# Mutating a nanobody against release factor glutamine methyltransferase

The target is release factor glutamine methyltransferase from Gammaproteobacteria.

Target sequence: MIKSIDFAQLYRQHLARSGRLFKTPDDWDRKAASMRTSVLDSPYRTDFVRRVQCAADDTVLDVGCGPGTIGLALAPQVRQVYGLDYSQGMLDALLQNAKELRLDNVQPVLASWDDDWSAVPVCDIAVVSRASIVADMADALDKLNRHARKKVYLTQLVGGRFDSREIAELLGREDRSFPDHMYIINLLYQRNIHPTLDYIESPSRLAGSASLEQLTEKVRASFGELSAEEQEKLTAWYQRDPAYAQQGGEPTRWAFMSWTPPAHQSAG

Starting nanobody, numbered sequentially: QLQLVESGGGLVQAGGSLRLSCTASGSVAMMGWFRQGPGKEREFVAVIYFKYDETYYVDSVKGRFTISRDNAKNTLYLQMNSLKSEDTAVYYCAALGPSQFDYGYWGKGTRVTVSS

The two are predicted to dock like this:
């Protein structure tokens, strides 16, 4: 039953309907310049890094590295970090941050998930932190398995949305989620790979309100203008449990998956 | 840079048909159609994945719209049948180039107006 399901096709269908494939590299390049200094400390980063098991002589491939959130934290502990990203702006920020941290074992790799990875370094460890939105997840997993000798660590947003799933359902808004970790687990299962699954939690994007008015402002920032009916629903939701609403409802939850790749079997 | 040129929009009576076209100036990995109705967000309509020869549609157009392509002309089509007033929108062609990124290239849009 489950092994007869084409999860790769279902993933592509789900992702196509989300619209996530059509963002440009230039949009990410502009964002990288503004995010450079905010990457260095977060509970998410700390939690991810403490779960990565590495040795001093290991090499690390940081796939979708951004400005170096995970790769730069690992760099003092390992021989070499390769930061892979499709955005030159992110790679520029990576190198500037490495320079400011006095790290000399960080190299950039300009590539996308869809590129031929024959020139991408094969490392001991691959990490994929919040960078697993791809057109072809089956191909991406095969690339990871060929480019990591010891371990892959990957996160995917539970529920496939950065806004609040709970609030979107409350308001009756259309589901624009991208495919989440369940597709990845099943694709790995079909490859006879059984990942360890755990979770990293962080405060909701809607957290930190002290009143309905502050929560409403945060909801409008994520969902746009609210109709009178939608505002009534939000008000009722807030009043049922103001403390829960002030925390933004459910926390943001990242599935943290790790596995040992199968032995490298073929050249290209 | 990859450019997309759309055509085929216009005014049509409910129940009628239109065929939209979009020509890409270079190689693409996949193409699709999106639309934005009055006061609404841009929404997915249909996409074709070239590698898998797979097509996907939003439920509201399934059975009425057909996406297809002509590889020799590098052209995407959207055949829209049994048009309804809720199909009124600006229709955008979108494509991902050979070096895939999270966002692709967008045409300027072609307006479709369905009158009752």
């Amino acid at each position: 039953m489950i092994k007869s399901i084409d999860f790769a096709q279902l993933y592509r269908q789900h992702l196509a309907r989300s619209g996530r494939l059509f963002k440009t590299p230039d949009d990410w390049d502009r964002k990288a310049a503004s995010m450079r200094t905010s990457v260095l400390d977060s509970p998410y980063r700390t939690d991810f890094v403490r779960r990565v098991q590495c040795a001093a002589d290991d090499t690390v491939l940081d796939v979708g590295c951004g400005p170096g959130t995970i790769g730069l934290a690992l760099a003092p502990q390992v021989r070499q970090v390769y930061g892979l990203d499709y955005s030159q702006g992110m790679l520029d920020a990576l190198l500037q941050n490495a320079k400011e941290l006095r790290l000399d074992n960080v190299q950039p790799v300009l590539a996308s998930w869809d590129d031929d990875w024959s020139a991408v370094p094969v490392c001991d460890i691959a990490v994929v932190s919040r960078a697993s939105i791809v057109a072809d997840m089956a191909d991406a997993l095969d690339k990871l398995n060929r480019h990591a000798r010891k371990k892959v660590y990957l996160t995917q947003l539970v529920g496939g949305r950065f806004d609040s799933r709970e609030i979107a359902e409350l308001l009756g808004r259309e589901d624009r989620s991208f495919p989440d970790h369940m597709y990845i687990i099943n694709l790995l299962y079909q490859r006879n790979i059984h990942p360890t699954l755990d979770y990293i939690e962080s405060p909701s994007r809607l957290a930190g309100s002290a009143s309905l008015e502050q929560l409403t402002e945060k909801v409008r920032a994520s969902f746009g203008e609210l109709s009178a009916e939608e505002q009534e629903k939000l008000t009722a939701w807030y009043q049922r449990d103001p403390a829960y609403a002030q925390q933004g409802g459910e926390p943001t939850r990242w599935a943290f998956m790790s596995w040992t790749p199968p032995a490298h079997q073929s050249a290209g | 840079q990859l450019q997309l040129v759309e055509s085929g929009g216009g005014l049509v009576q409910a129940g009628g048909s239109l065929r939209l076209s979009c020509t890409a100036s270079g190689s693409v990995a996949m193409m699709g159609w999106f639309r934005q109705g009055p006061g609404k967000e841009r929404e997915f309509v249909a996409v074709i994945y070239f590698k898998y020869d797979e097509t996907y549609y939003v439920d509201s157009v399934k059975g009425r719209f057909t996406i297809s392509r002509d590889n020799a002309k590098n052209t995407l089509y959207l055949q829209m049948n049994s048009l309804k007033s809720e199909d009124t929108a600006v229709y955008y062609c979108a494509a991902l180039g050979p070096s895939q990124f999270d966002y692709g290239y967008w045409g300027k849009g072609t307006r479709v107006t369905v009158s009752s």

Every verdict on binding here comes from a prediction, and the structures too are computed rather than measured.

## Round 1: Y49V

We begin in the binder's CDR2 with Y49V, and the predicted effect is neutral. Tyr49 lies against the target's Arg12 and hydrogen bonds to its backbone, whereas valine hardly reaches it. The pose shifts: binder Met30 picks up target Leu15 and Ala135, while binder Asp59 loses its salt bridge to target Arg17. Gains and losses may cancel. The starting design remains our template, the best design so far.

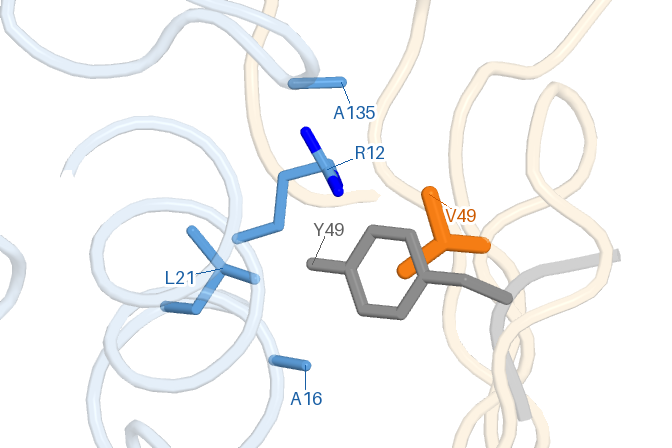
Y49V near Arg12, Ala16, Leu21 and Ala135, with the old side chain gray, the new one orange and target residues blue. Here and below, any dashes link polar atoms that lie close in one sampled model; the text counts only contacts that most of the models share.

## Round 2: Y103H and G104L

Moving to CDR3, we pair Y103H with G104L, and the variant underperforms in silico. In the template, Tyr103 rests on the target's Thr24, and Gly104 skims the target loop from Phe22 to Thr24. The variant cannot be placed reliably. Leucine may be too bulky so close to that loop, but we cannot separate its effect from the histidine's. We keep neither.

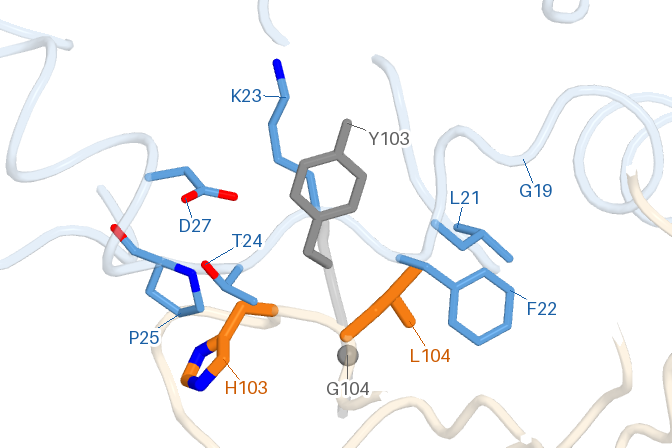
Y103H and G104L, laid onto the template's pose beside target Phe22, Lys23 and Thr24.

## Round 3: Y49D, Y52W and Y103E

For Y49D, Y52W and Y103E together, the predicted effect is negative. Binder Tyr49 and Tyr52 both contact the target's Arg12, Tyr52 also hydrogen bonds to its Asp136, and Tyr103 meets its Thr24. No dependable pose emerges for the variant. Trading aromatic surface for carboxylates, which are costly to bury, is one possible cause. The template stands.

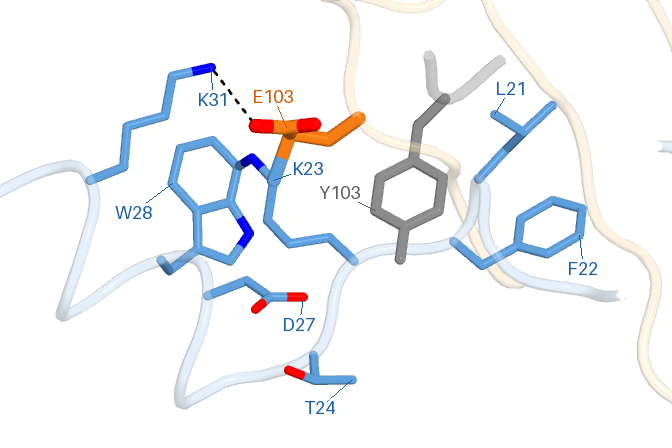
Y103E, with target Lys23, Thr24, Asp27 and Trp28 nearby.

## Round 4: Y52F and G104S

The variant carrying Y52F and G104S outperforms the template in silico. Phe52 gives up the hydrogen bond to the target's Asp136, but its ring still lies against that residue and Arg12. Ser104 settles onto target Phe22 and Lys23, bonding to the Lys23 backbone through both its own backbone and its hydroxyl.

The contacts suggest that a small polar side chain suits this exposed stretch of target backbone, although neither mutation is tested alone. Both enter the template.

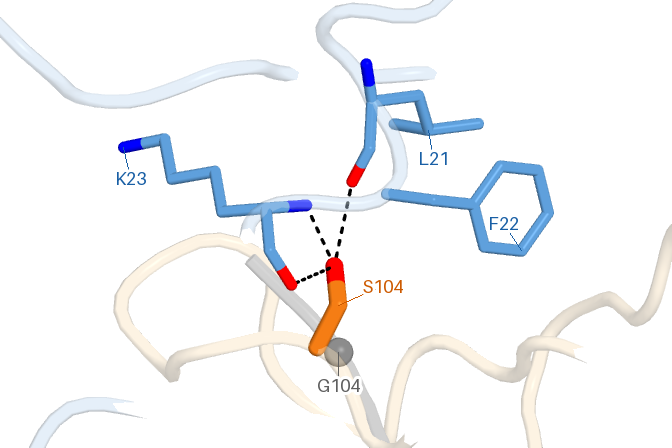
G104S beside target Leu21, Phe22 and Lys23, with the old binder laid onto the new pose.

## Round 5: E54W and D102V

Next come E54W and D102V, and the predicted effect is strongly negative. In the template, Glu54 forms a salt bridge with the target's Arg12, and Asp102 hydrogen bonds to its Tyr86. Tryptophan cannot supply that charge, nor valine that hydrogen bond. Either loss could matter, but without a trustworthy pose we cannot divide the blame. We discard the pair.

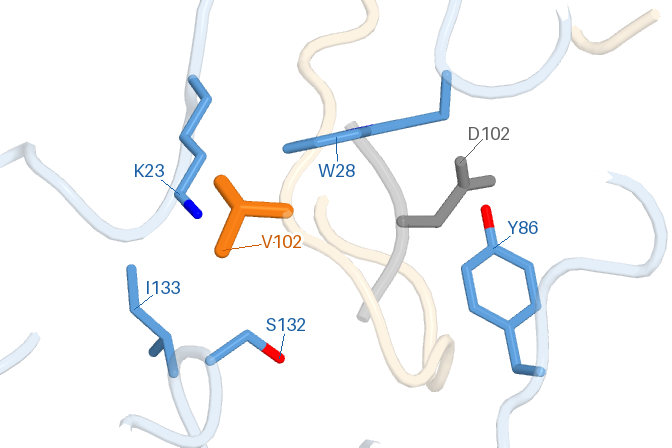
D102V, laid onto the template's pose among target Lys23, Trp28 and Tyr86.

## Round 6: S99D

On its own, S99D in CDR3 comes out level with the template in silico. Ser99 touches the target's Tyr86, while aspartate finds no lasting partner. Elsewhere, binder Asp102 gains a salt bridge with target Lys31, which perhaps compensates. We stay with serine.

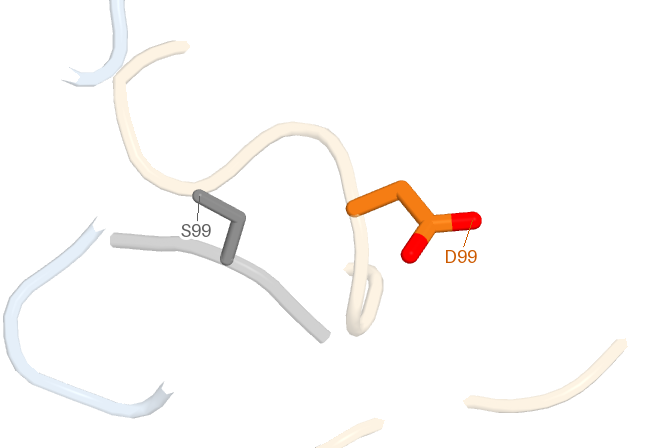
S99D, with the old binder laid onto the new pose and no target residue close enough to draw.

## Round 7: Y49W, F52E and Q100I

With Y49W, F52E and Q100I, the design underperforms by a wide margin in silico. The template's Tyr49 fits against target Arg12, Ala16 and Leu21, its Phe52 against target Arg12 and Asp136, and its Gln100 against target Val134.

The variant's placement is too uncertain to read. Glutamate might be repelled by the target's Asp136, and tryptophan might crowd the tyrosine's site, but these are inferences. None of the three is retained.

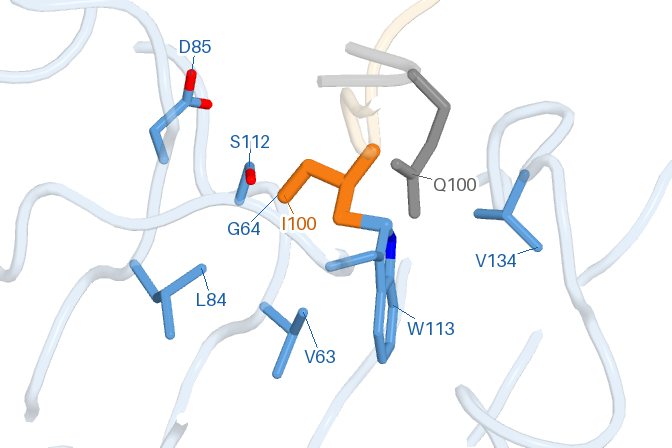
Q100I, shown with target Ser112, Trp113 and Val134.

## Round 8: D102R

Now D102R reverses a charge in CDR3, and the predicted effect is positive. Asp102 touches the target's Tyr86 and hydrogen bonds to it. Arginine loses the bond, keeps the contact and extends to target Trp28. A long side chain ending in a flat, positive group is well suited to aromatic rings, which plausibly explains the gain. This single mutation earns the credit and joins the template.

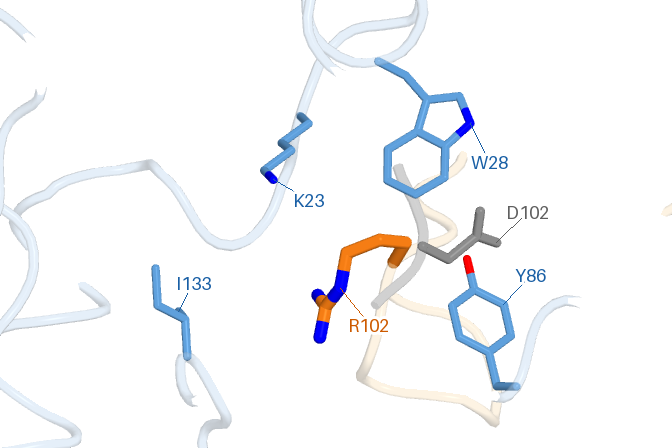
D102R among target Lys23, Trp28, Tyr86 and Ile133.

## Round 9: P98R

In the same loop, P98R makes no appreciable predicted difference. Pro98 only grazes the target's Asp114, whereas arginine forms a salt bridge with its Asp115. The contacts do not explain why this brings no benefit, though exposed ion pairs often do little more than repay the cost of shedding water. The template is unchanged.

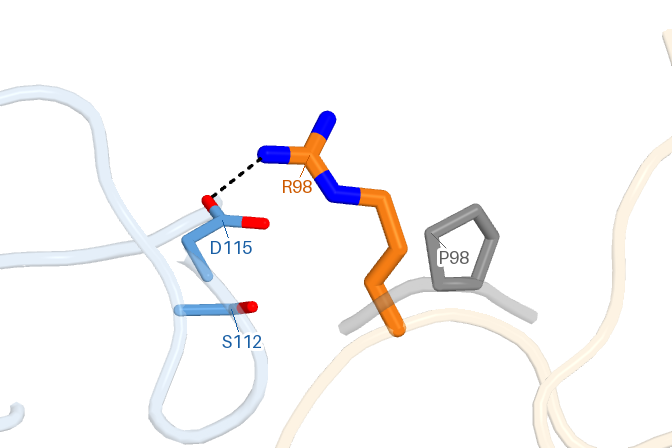
P98R near target Ser112 and Asp115, with the old binder laid onto the new pose.

## Round 10: S99W and F101W

When S99W and F101W enlarge CDR3, the variant underperforms in silico. Position 99 leaves the target's Tyr86 and merely brushes its Ser112 and Asp115. Position 101 moves from target Ser112 and Trp113 to Leu21, Asp114 and Val134.

Meanwhile, binder Val47 loses target Phe22, and the hydroxyl of binder Ser104 loses its bond to the target's Lys23 backbone. The added bulk seems to disturb contacts elsewhere, so we leave both mutations behind.

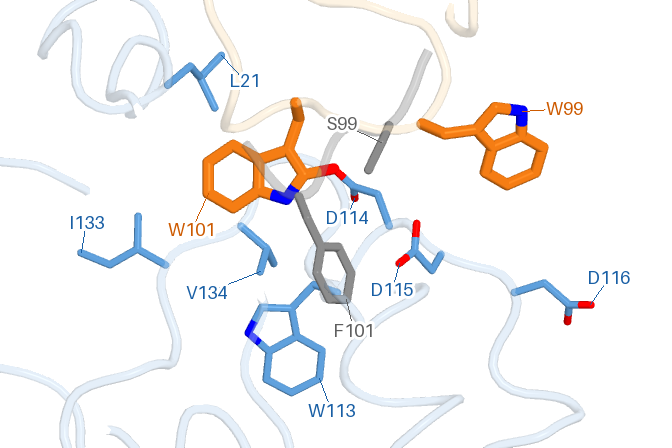
S99W and F101W near target Leu21, Asp114, Asp115 and Val134, with the old binder laid onto the new pose.

## Round 11: Y49Q and R102K

Combining Y49Q with R102K has a negative predicted effect. Gln49 preserves the tyrosine's interactions with target Arg12, but loses its packing against target Ala16 and Leu21 and its bond to the Ala16 backbone. Lys102 leaves target Tyr86 and makes only glancing contact with Trp28 and Met90.

Binder Val47 does gain target Ala16. Even so, retaining a hydrogen bond donor and a positive charge appears insufficient when the broad, flat groups go. Tyrosine and arginine stay.

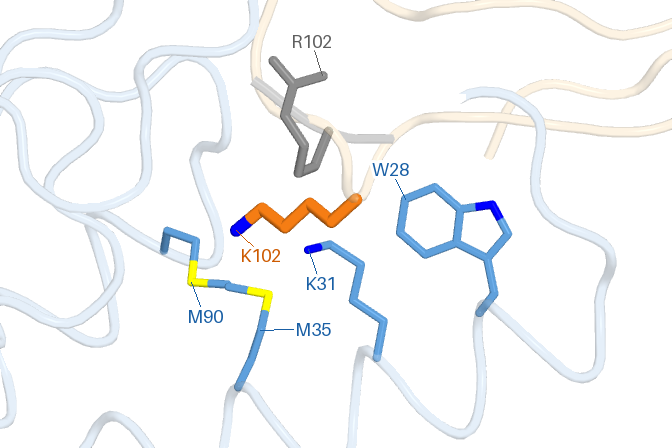
R102K near target Trp28, Lys31 and Met90, with the old binder laid onto the new pose.

## Round 12: M30I, L96D and Q100D

Here M30I in CDR1 accompanies L96D and Q100D in CDR3, and the trio outperforms the template in silico. Ile30 keeps methionine's contacts with target Leu21 and Phe22, and Asp96 touches Phe22 as leucine does. Asp100 loses glutamine's hydrogen bonds to target Asp114 and the Ala135 backbone, and scarcely meets the target.

Binder Val47 gains target Ala16, while binder Tyr49 gains target Ala135 but loses its bond to the Ala16 backbone. These contacts offer no clear explanation for the improvement. All three mutations carry forward.

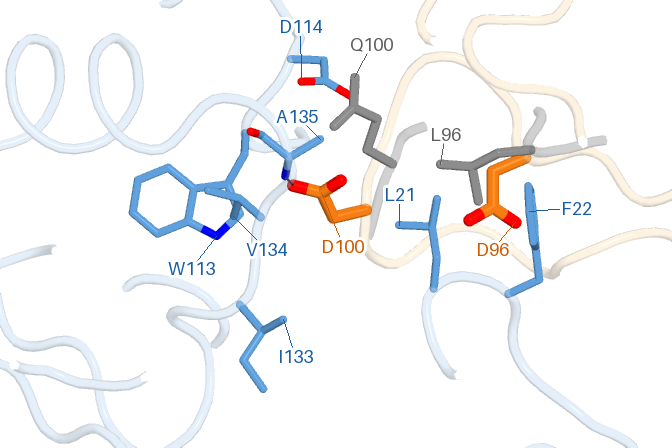
Q100D and L96D, with target Phe22, Trp113, Asp114 and Ala135.

## Round 13: Y56L

Just beyond CDR2 we try Y56L, which underperforms in silico. Tyr56 spans Gln13 and Ala16 on the target's helix, but leucine reaches only Gln13. Binder Val47 and Tyr49 also lose Ala16, and new contacts between binder Glu54 and target Gln9 do not make up for it. The ring probably helps seat this face of the nanobody on the helix. We keep Tyr56.

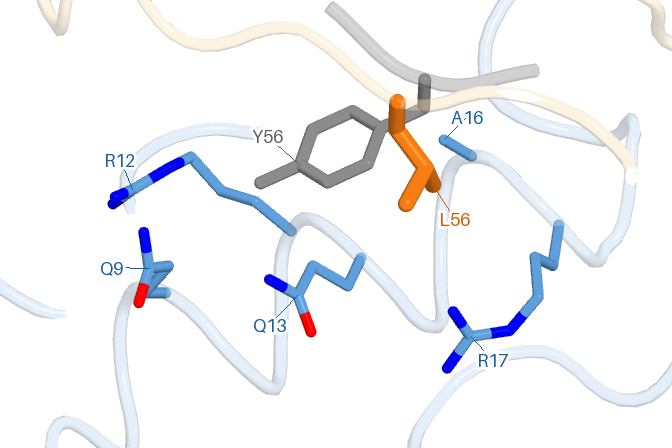
Y56L beside target Gln9, Gln13 and Ala16.

## Round 14: P98R

We return to P98R on the current template, and this time the predicted effect is positive. Proline sits at the fringe of target Ser112 and Asp114. Arginine again pairs with target Asp115, but now also lies against Ser112 and hydrogen bonds to it. Binder Ser99 gains a backbone bond with target Ala135, and binder Phe101 gains target Leu15 and Ala135, although binder Tyr49 slips off target Ala16.

Only M30I, L96D and Q100D distinguish this template from that of round 9, so they presumably let the loop accommodate arginine differently. We adopt Arg98.

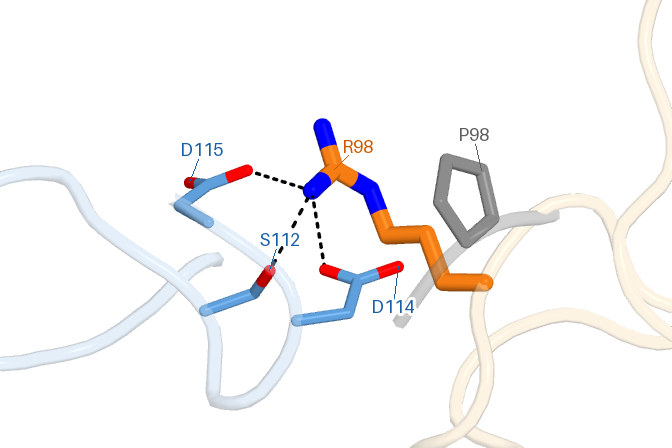
P98R with target Ser112, Asp114 and Asp115.

## Round 15: S99N and F101L

S99N and F101L together outperform the template in silico. Asn99 retains the backbone hydrogen bonds to target Asp114 and Ala135 and adds packing against Ala135. Leu101 gives up target Leu15 and Ala135, holds Leu21, Ile133 and Val134, and bonds through its backbone to target Lys23.

Further off, the backbone of binder Tyr57 bonds to target Arg17, binder Asp100 meets target Asp114, and binder Phe44 leaves target Gly19. Moderate side chains seem to fit here better than paired tryptophans, though we cannot credit either mutation alone. Both are kept.

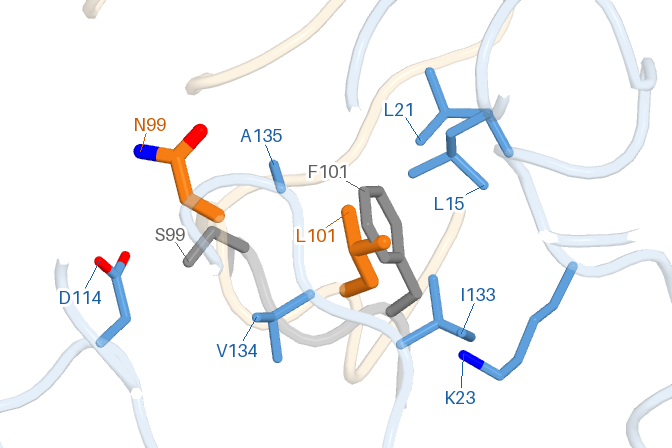
S99N and F101L among target Leu21, Lys23, Ile133, Val134 and Ala135.

## What this target wants from a binder

The best design overall carries M30I, Y52F, L96D, P98R, S99N, Q100D, F101L, D102R and G104S. It far outperforms the start in silico, and its interface is predicted with confidence.

Final sequence: QLQLVESGGGLVQAGGSLRLSCTASGSVAIMGWFRQGPGKEREFVAVIYFKFDETYYVDSVKGRFTISRDNAKNTLYLQMNSLKSEDTAVYYCAADGRNDLRYSYWGKGTRVTVSS

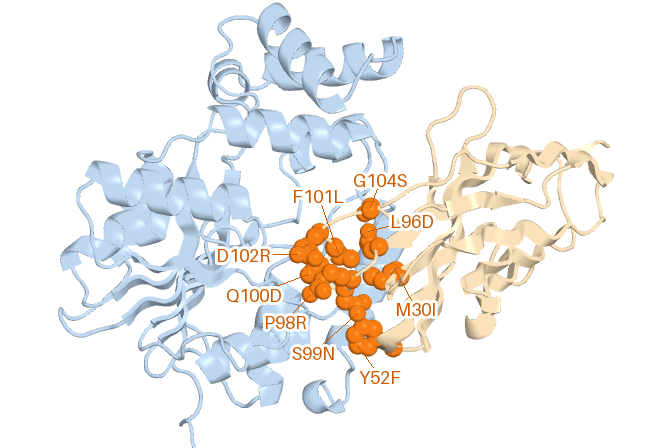
The final complex, with the target pale blue, the binder pale orange and side chains that differ from the start as orange spheres.

Along the target's helix, the predictions favor aromatic rings at binder positions 49, 52 and 56. Complementary charges flank them: binder Glu54, Asp59 and Lys51 pair with target Arg12, Arg17 and Asp136, respectively.

The target's Phe22 is modelled in a largely hydrophobic cradle that includes binder Ile30, Phe34, Val47, Ala94 and Trp106. Beside it, the favored designs have a small hydrogen bond donor at binder position 104.

In CDR3, the predictions favor arginine at 102 by target Tyr86, a moderate hydrophobic residue at 101 and a compact polar one at 99. They also favor arginine at 98 facing target Ser112 and Asp115, but only in a suitable sequence background, so a neutral mutation can deserve a second try.

They disfavor shrinking binder Tyr56 to leucine, and combinations that replace interface rings with acids, crowd CDR3 with bulky residues, or turn the charges at 54 and 102 hydrophobic.